# Nanobody substitutions against a bacterial DUF3303 domain-containing protein

The binder covers a largely helical surface of a bacterial DUF3303 domain-containing protein, where acidic and polar side chains surround aromatic and aliphatic ones. Every structure and binding effect here is computed, and none of these nanobodies has been made or assayed.

Target sequence: MQFMLTWTLHPETFEEALQYFSQLTPEDDREQLGESVTLVGRWNDLVSRTGVAILESDDVSAVNDFCLKWTNVCDMKITPVMNDEKVRALGKSRS

Starting nanobody (VHH): EVQLVESGGGLVQAGGSLRLSCVASGITERRILMAWYRQPPGNERDWVATILTDLTPRADSVKGRFTVSRDNAKNTLYLQMNSLEPEDTATYYCWDRRRNIWGQGTLVTVSS

Predicted structure:
């Protein structure tokens, strides 16, 4: 199952969050996400202090647990999403 | 005035362990990002580890051997150092990013 994660970094802690993130490696990302959550892609808009990621997991609690690690420095939203394959399959089943 | 005071340094043989402490004193506000740095004799300060959330990025040279933690109730940052090597000999400093303040350092000497 795929989730779109969007966030806005708090202005008062932005520099701290940026420095911390700049020191993380891809292996650190995998460790923080845990075994049941996969990062499909992540993009940051540093000028607006926002970002978006696509996560893949069958465990919504694990997705939330990851997000809750960051709530002291950003506001986040988790939205269930579908890739093209699933959207097309759904469309075919409706006809 | 906020001050950082490191302690726990000393002489230890290679393979040994030490736990460093960094206590914040003065007016206490929530500290968001803190870090450990070290300065080997005759060299510049090198980054060791950072803490913001529960995962603590660390320099490759200390990964698997050093662990950072904090106790917010005591305003204390810890560095647990295991499997120490002579190359770990340095003065260790804690750093508060928000105030850009450093402690005065605690010396760790690792002998062969």
């Amino acid at each position: 199952m795929q989730f779109m994660l969007t966030w806005t970094l708090h202005p008062e802690t932005f520099e701290e969050a940026l420095q911390y993130f700049s020191q993380l490696t891809p292996e650190d990302d995998r460790e923080q996400l845990g075994e049941s959550v996969t990062l499909v892609g992540r993009w940051n808009d540093l000028v607006s202090r926002t970002g978006v990621a696509i996560l893949e997991s069958d465990d919504v609690s694990a997705v939330n647990d990851f997000c809750l690690k960051w709530t002291n420095v950003c506001d986040m939203k988790i939205t269930p999403v579908m890739n093209d394959e699933k959207v097309r399959a759904l469309g075919k089943s409706r006809s | 005035e906020v001050q950082l005071v490191e302690s726990g340094g000393g002489l230890v043989q290679a393979g040994g362990s030490l736990r460093l402490s960094c206590v914040a004193s003065g007016i206490t506000e929530r500290r968001i990002l803190m870090a450990w740095y070290r300065q080997p004799p005759g060299n510049e300060r090198d980054w060791v580890a950072t803490i913001l959330t529960d995962l603590t990025p660390r320099a490759d040279s200390v990964k698997g051997r050093f662990t950072v933690s904090r106790d917010n109730a005591k305003n204390t940052l810890y560095l647990q150092m295991n499997s120490l090597e002579p190359e770990d000999t340095a003065t260790y400093y804690c750093w508060d990013r928000r105030r850009n303040i450093w402690g005065q350092g605690t010396l760790v000497t690792v002998s062969s």

Numbering is sequential along each chain and follows no antibody scheme. At the start, the binder's CDR2 lies around target Y20, while CDR1 and CDR3 meet target E16 and Q19. Each trial is made from, and compared with, the baseline: the best design so far.

## Trial 1: R to S at position 30, R to H at position 98

Predicted binding is essentially unchanged by this pair, so the baseline stays. In CDR1, position 30 only grazes target N72 with either side chain. In CDR3, R98 forms a salt bridge with target E16 and a hydrogen bond to the E12 backbone. H98 instead hydrogen-bonds to E16 and rests against it, which may compensate. Binder W95 loses contact with target Q19.

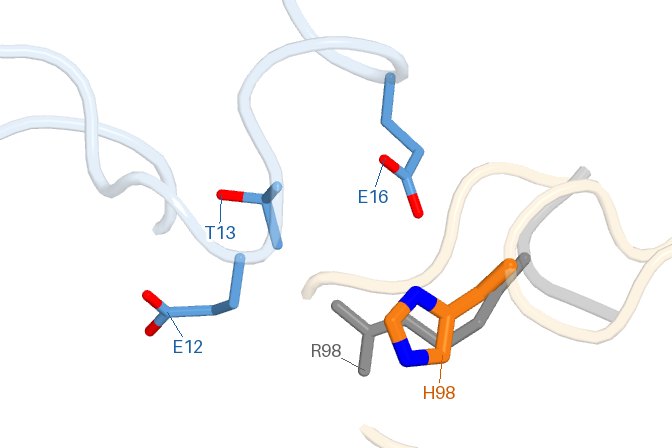
R to H at position 98 near target E12, T13 and E16, with the old side chain gray, the new one orange and target residues blue. Dashes in these pictures mark polar contacts in a single prediction; the discussion ignores those that don't recur across predictions.

## Trial 2: L to H at position 52

Computed binding goes down sharply with this CDR2 substitution, which is discarded. L52 packs against target Y20 and V73, a hydrophobic pairing that suits leucine. The variant has no reliable pose, so a poor fit for the polar ring is only an inference.

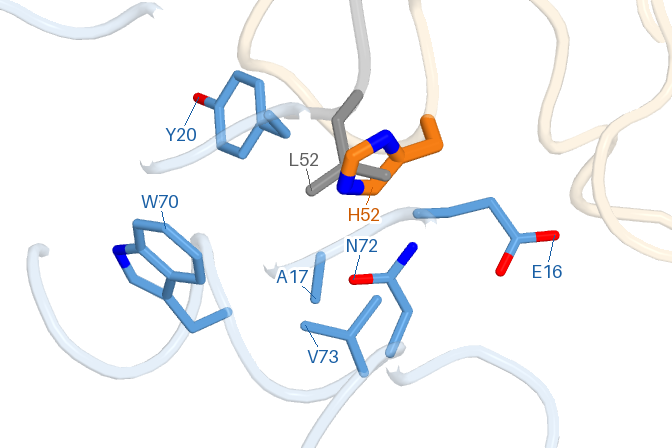
L to H at position 52 near target Y20 and V73.

## Trial 3: L to A at position 52

Alanine here is predicted to impair binding, and L52 stays. The pose is again uncertain, but a methyl group probably cannot fill the space between target Y20 and V73. With the histidine result, this suggests that both hydrophobicity and size matter.

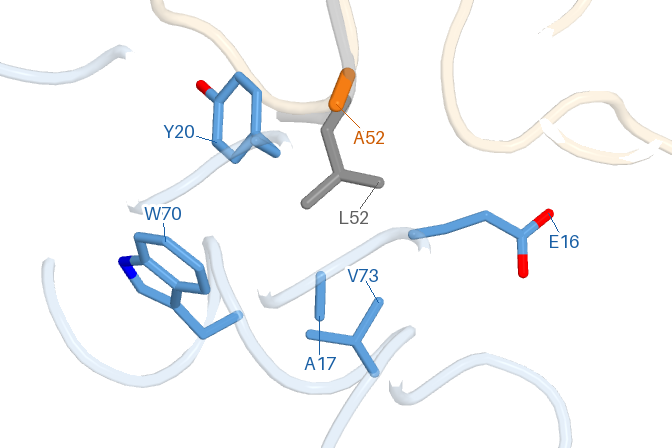
L to A at position 52 near target Y20 and V73.

## Trial 4: T to Q at position 53

Predicted binding is reduced by this CDR2 substitution, leaving the baseline as it is. T53 hydrogen-bonds to target Y20 and Q32 and lies against Y20 and K69. Glutamine can also form hydrogen bonds, but the variant cannot be placed with confidence, so the cause is unresolved.

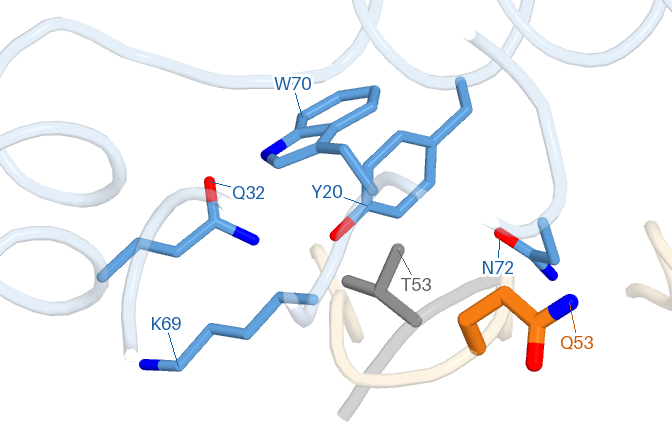
T to Q at position 53, laid onto the earlier pose, near target Y20, Q32 and K69.

## Trial 5: L to M at position 55

Methionine at this CDR2 position is predicted to improve binding and enters the baseline. Both residues make a backbone hydrogen bond to target Y20 and pack against D28, E31 and Q32, so the contacts do not explain the gain. A flexible, unbranched chain may simply settle better on this surface.

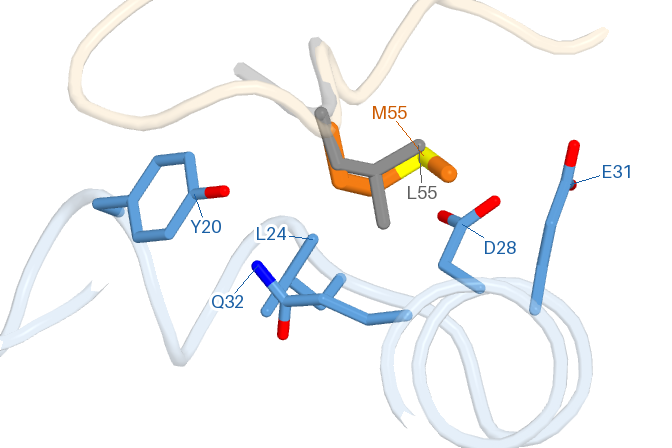
L to M at position 55 near target Y20, D28, E31 and Q32.

## Trial 6: T to Y at position 53, R to N at position 99

Computed binding goes up, and both substitutions are carried forward. Y53 gives up threonine's contacts and packs on target N72 and V73, a loop that may suit a broad aromatic ring. Position 99 in CDR3 has no persistent contact before or after, although the substitution removes a positive charge. Elsewhere, binder L33 and M55 lose backbone hydrogen bonds to target E16 and Y20, respectively, and M55 leaves Q32. Neither substitution is tried alone, so the gain belongs to the pair.

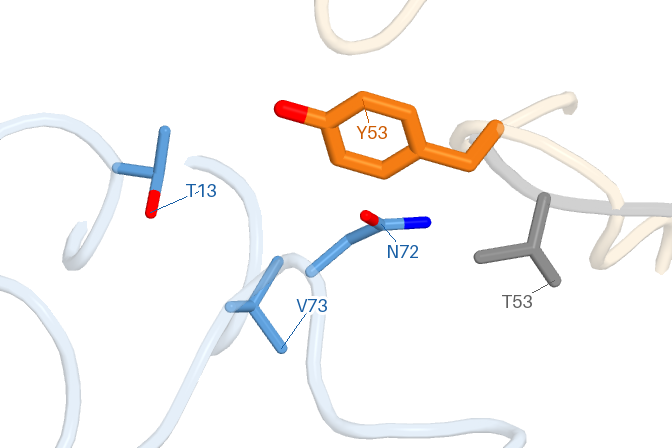
T to Y at position 53, with the old binder laid onto the new pose, near target N72 and V73.

## Trial 7: P to V at position 57

Predicted binding is greatly improved by this CDR2 substitution, and V57 joins the baseline. The proline touches target Y20 and L24; valine keeps both and adds Q23. Binder T56 gains a backbone hydrogen bond to target Y20, M55 reaches target W70, and R97 reaches target E15, while binder L33 leaves Y20. Removing proline's ring plausibly lets the loop reseat while keeping a compact hydrophobic group in place.

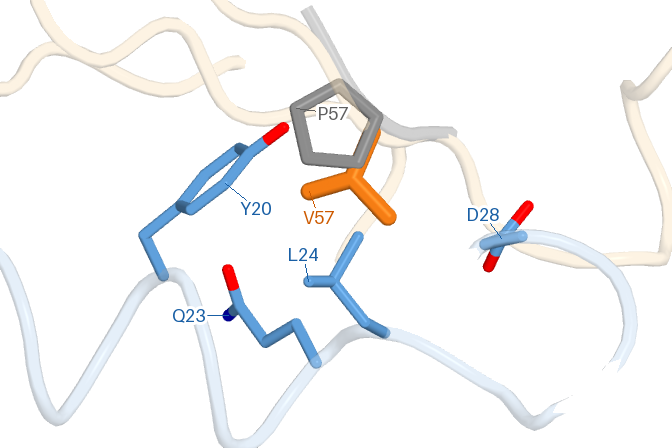
P to V at position 57 near target Y20, Q23 and L24.

## Trial 8: V to Q at position 57

With glutamine, computed binding goes down, so V57 is retained. Q57 keeps target L24 but trades Y20 and Q23 for D28. Binder L33 regains target Y20, but binder D60 now sits near target D28, pairing like charges. The longer, polar side chain seems a poorer match for the hydrophobic surface that valine covers.

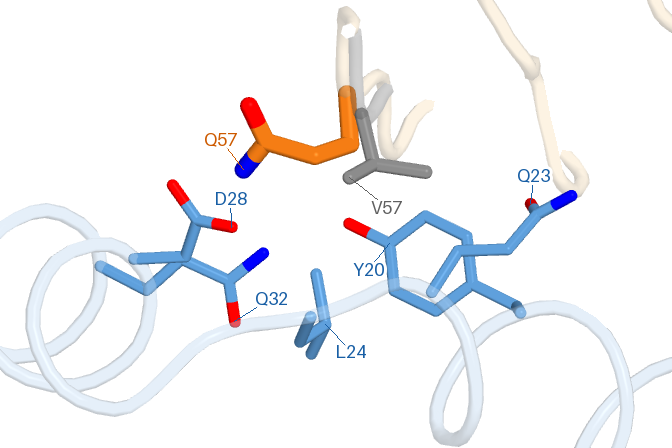
V to Q at position 57 near target Y20, Q23, L24 and D28.

## Trial 9: I to T at position 32

This CDR1 substitution leaves predicted binding about the same and is not adopted. I32 rests on target T13 and E16, whereas T32 makes no lasting contact. Other binder residues may make up the difference: R31 meets target T13, L33 meets Y20, and L52 meets A17.

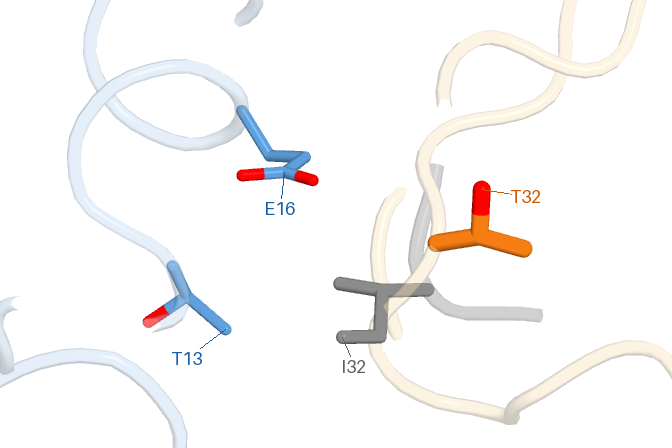
I to T at position 32 near target T13 and E16.

## Trial 10: L to I at position 33, V to L at position 57

Together these are predicted to impair binding severely, and both are dropped. In CDR1, L33 spans target E16 and Q19, but I33 touches only E16. L57 keeps valine's partners and adds target D28. Binder W95 loses target Q19, and R97 loses packing on E15 and E16. Altered branching or extra bulk may disturb the fit, but the two effects cannot be separated.

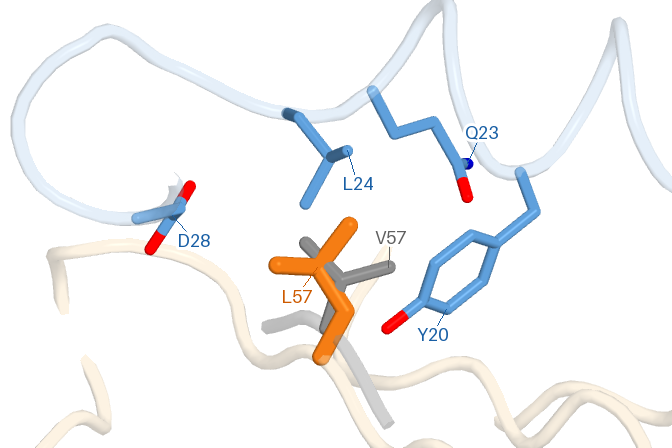
V to L at position 57 near target Y20, Q23, L24 and D28.

## Trial 11: R to K at position 97

Predicted binding holds roughly steady with lysine in CDR3, and the baseline keeps R97. Both residues lie along target E15, E16 and Q19 and hydrogen-bond to Q19. The salt bridge to E15 disappears, while binder L33 picks up target Y20. A long, positive hydrogen-bond donor appears sufficient beside these glutamates.

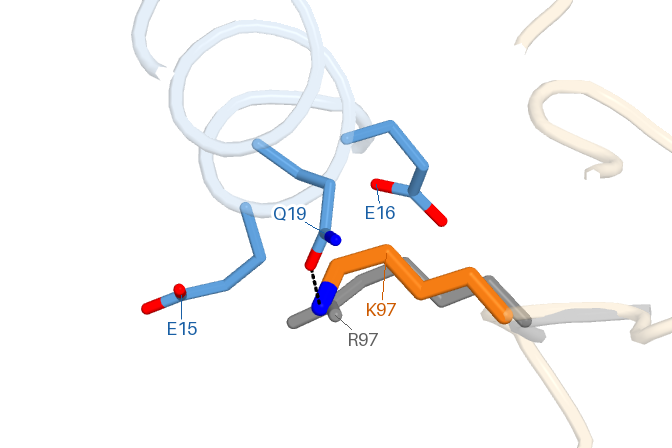
R to K at position 97 near target E15, E16 and Q19.

## Trial 12: L to S at position 33, L to V at position 52

Predicted binding is reduced, and neither substitution is kept. S33 holds target E16 but loses Q19. V52 retains only Y20 of leucine's target partners E16, Y20 and V73. Binder M55 picks up target V73, but W95 leaves Q19 and R97 loses packing on E15 and E16. Either shortened side chain could leave the interface underfilled.

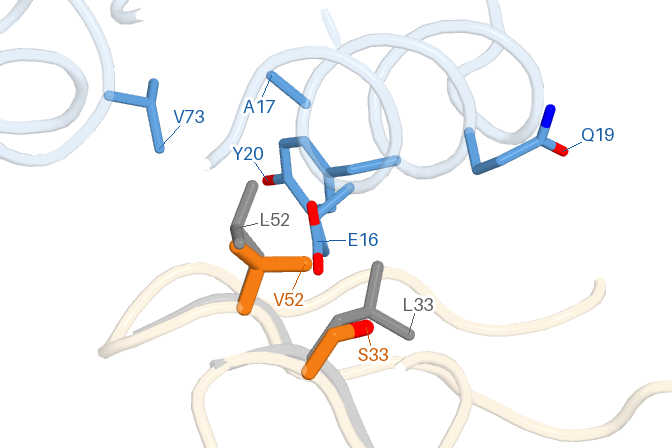
L to S at position 33 and L to V at position 52 near target E16, Q19, Y20 and V73.

## Trial 13: T to I at position 56, V to D at position 57

Computed binding goes down steeply with this CDR2 pair, which is set aside. I56 preserves the backbone hydrogen bond to target Y20, and binder L52 gains target A17. D57 still touches target Y20 and L24, but loses Q23 and brings a negative charge close to D28. Repulsion is a plausible cause, though isoleucine may also contribute.

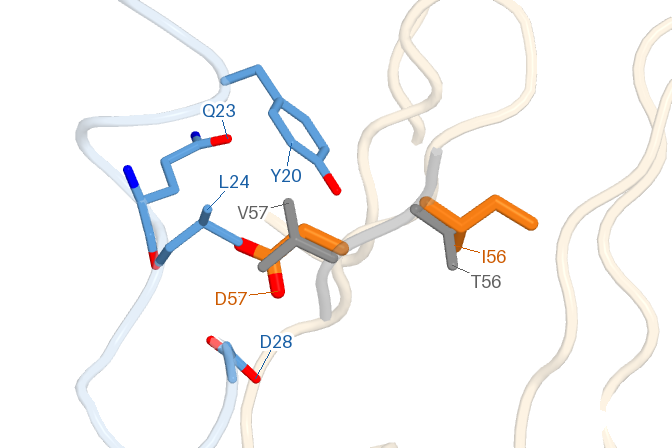
T to I at position 56 and V to D at position 57 near target Y20, Q23, L24 and D28.

## Trial 14: L to P at position 33

Proline is predicted to impair binding, so L33 remains. P33 touches target E16 but not Q19. Binder I32 loses target T13 and E16, and W95 loses Q19, although L52 gains A17. Isoleucine and serine here also miss Q19, suggesting that leucine's reach matters; proline may additionally distort the backbone.

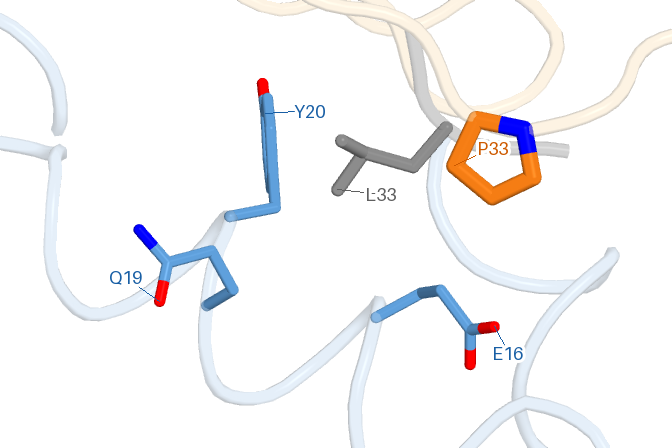
L to P at position 33 near target E16, Q19 and Y20.

## Trial 15: M to W at position 55, R to Y at position 98

Predicted binding is strongly reduced, and the baseline stands. W55 keeps methionine's current target partners, Y20, K69 and W70. Y98 only brushes target E16, giving up arginine's salt bridge and its hydrogen bond to the E12 backbone. Binder L52 loses target E16 and V73, and R97 loses packing on E15. Crowding by tryptophan, lost polar contacts, or both could be responsible.

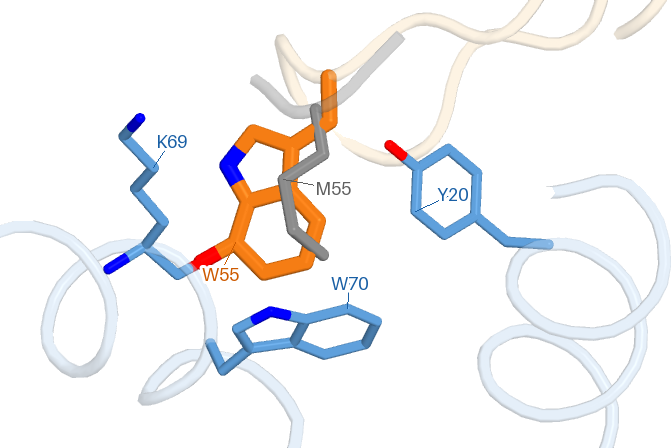
M to W at position 55 near target Y20, K69 and W70.

## Trial 16: R to I at position 97

With isoleucine, computed binding goes down, and the substitution is discarded. Arginine's packing, salt bridge to target E15 and hydrogen bond to Q19 give way to a glancing contact with Q19. Binder W95 also leaves that residue. Since lysine is tolerated, the likely deficits are reach, charge and hydrogen bonding.

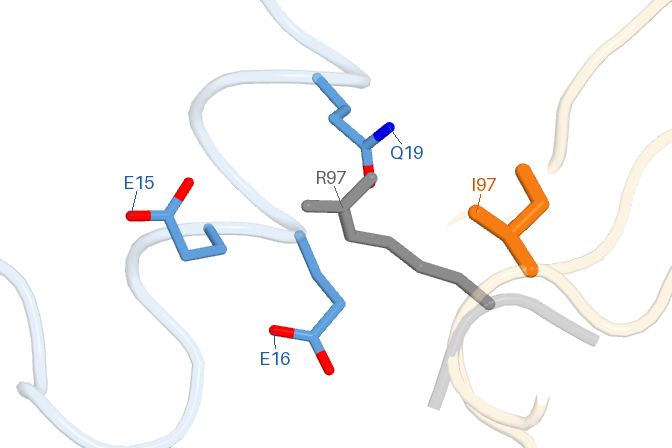
R to I at position 97 near target E15, E16 and Q19.

## Trial 17: V to M at position 57, R to H at position 97

This pair is predicted to impair binding greatly and is not carried forward. M57 keeps valine's target partners. H97 still lies along target E15, E16 and Q19, but without the salt bridge or hydrogen bond. Binder L33 and T50 gain target Y20, and Y53 gains T13, while W95 loses Q19. The missing polar contacts may matter, but methionine's extra length cannot be ruled out.

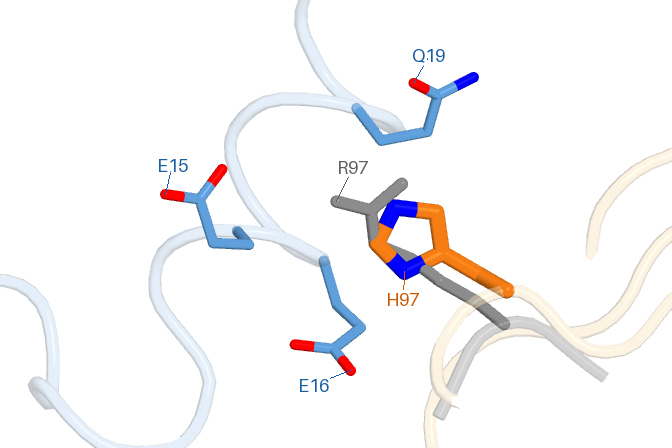
R to H at position 97 near target E15, E16 and Q19.

## The final design

The best design is the baseline from trial 7, which carries T to Y at position 53, L to M at position 55, P to V at position 57 and R to N at position 99. Its predicted binding is greatly improved over the start, and its interface is modelled with confidence.

Final nanobody: EVQLVESGGGLVQAGGSLRLSCVASGITERRILMAWYRQPPGNERDWVATILYDMTVRADSVKGRFTVSRDNAKNTLYLQMNSLEPEDTATYYCWDRRNNIWGQGTLVTVSS

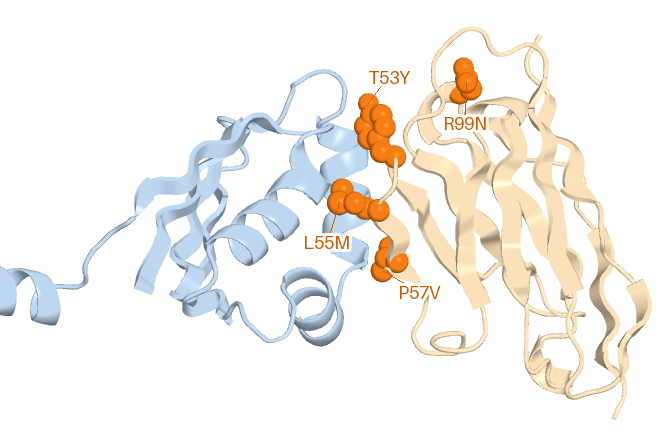
The final complex, with the target pale blue, the binder pale orange and side chains that differ from the start as orange spheres.

## What this target wants from a binder

The predictions favor hydrophobic CDR2 side chains of the right size around target Y20: leucine at binder position 52, flexible methionine at 55 and compact valine at 57, with a backbone hydrogen bond from 56. Tyrosine at 53 covers target N72 and V73, though its benefit is seen only together with N99.

Along target E15, E16 and Q19, the predictions favor leucine at binder position 33, arginine or lysine at 97, and a hydrogen-bonding partner for E16 at 98. Position 32 tolerates threonine. Binder W47 and T50 meet target Q23, and binder K63 pairs with target D28, but these positions are never varied.

The predictions argue against shrinking position 52 or making it polar, and against proline at 33 or 57, glutamine at 53 or 57, and isoleucine at 97. Larger hydrophobic residues at 55 or 57 and a negative charge near target D28 also look unfavorable, although that evidence comes mainly from paired substitutions.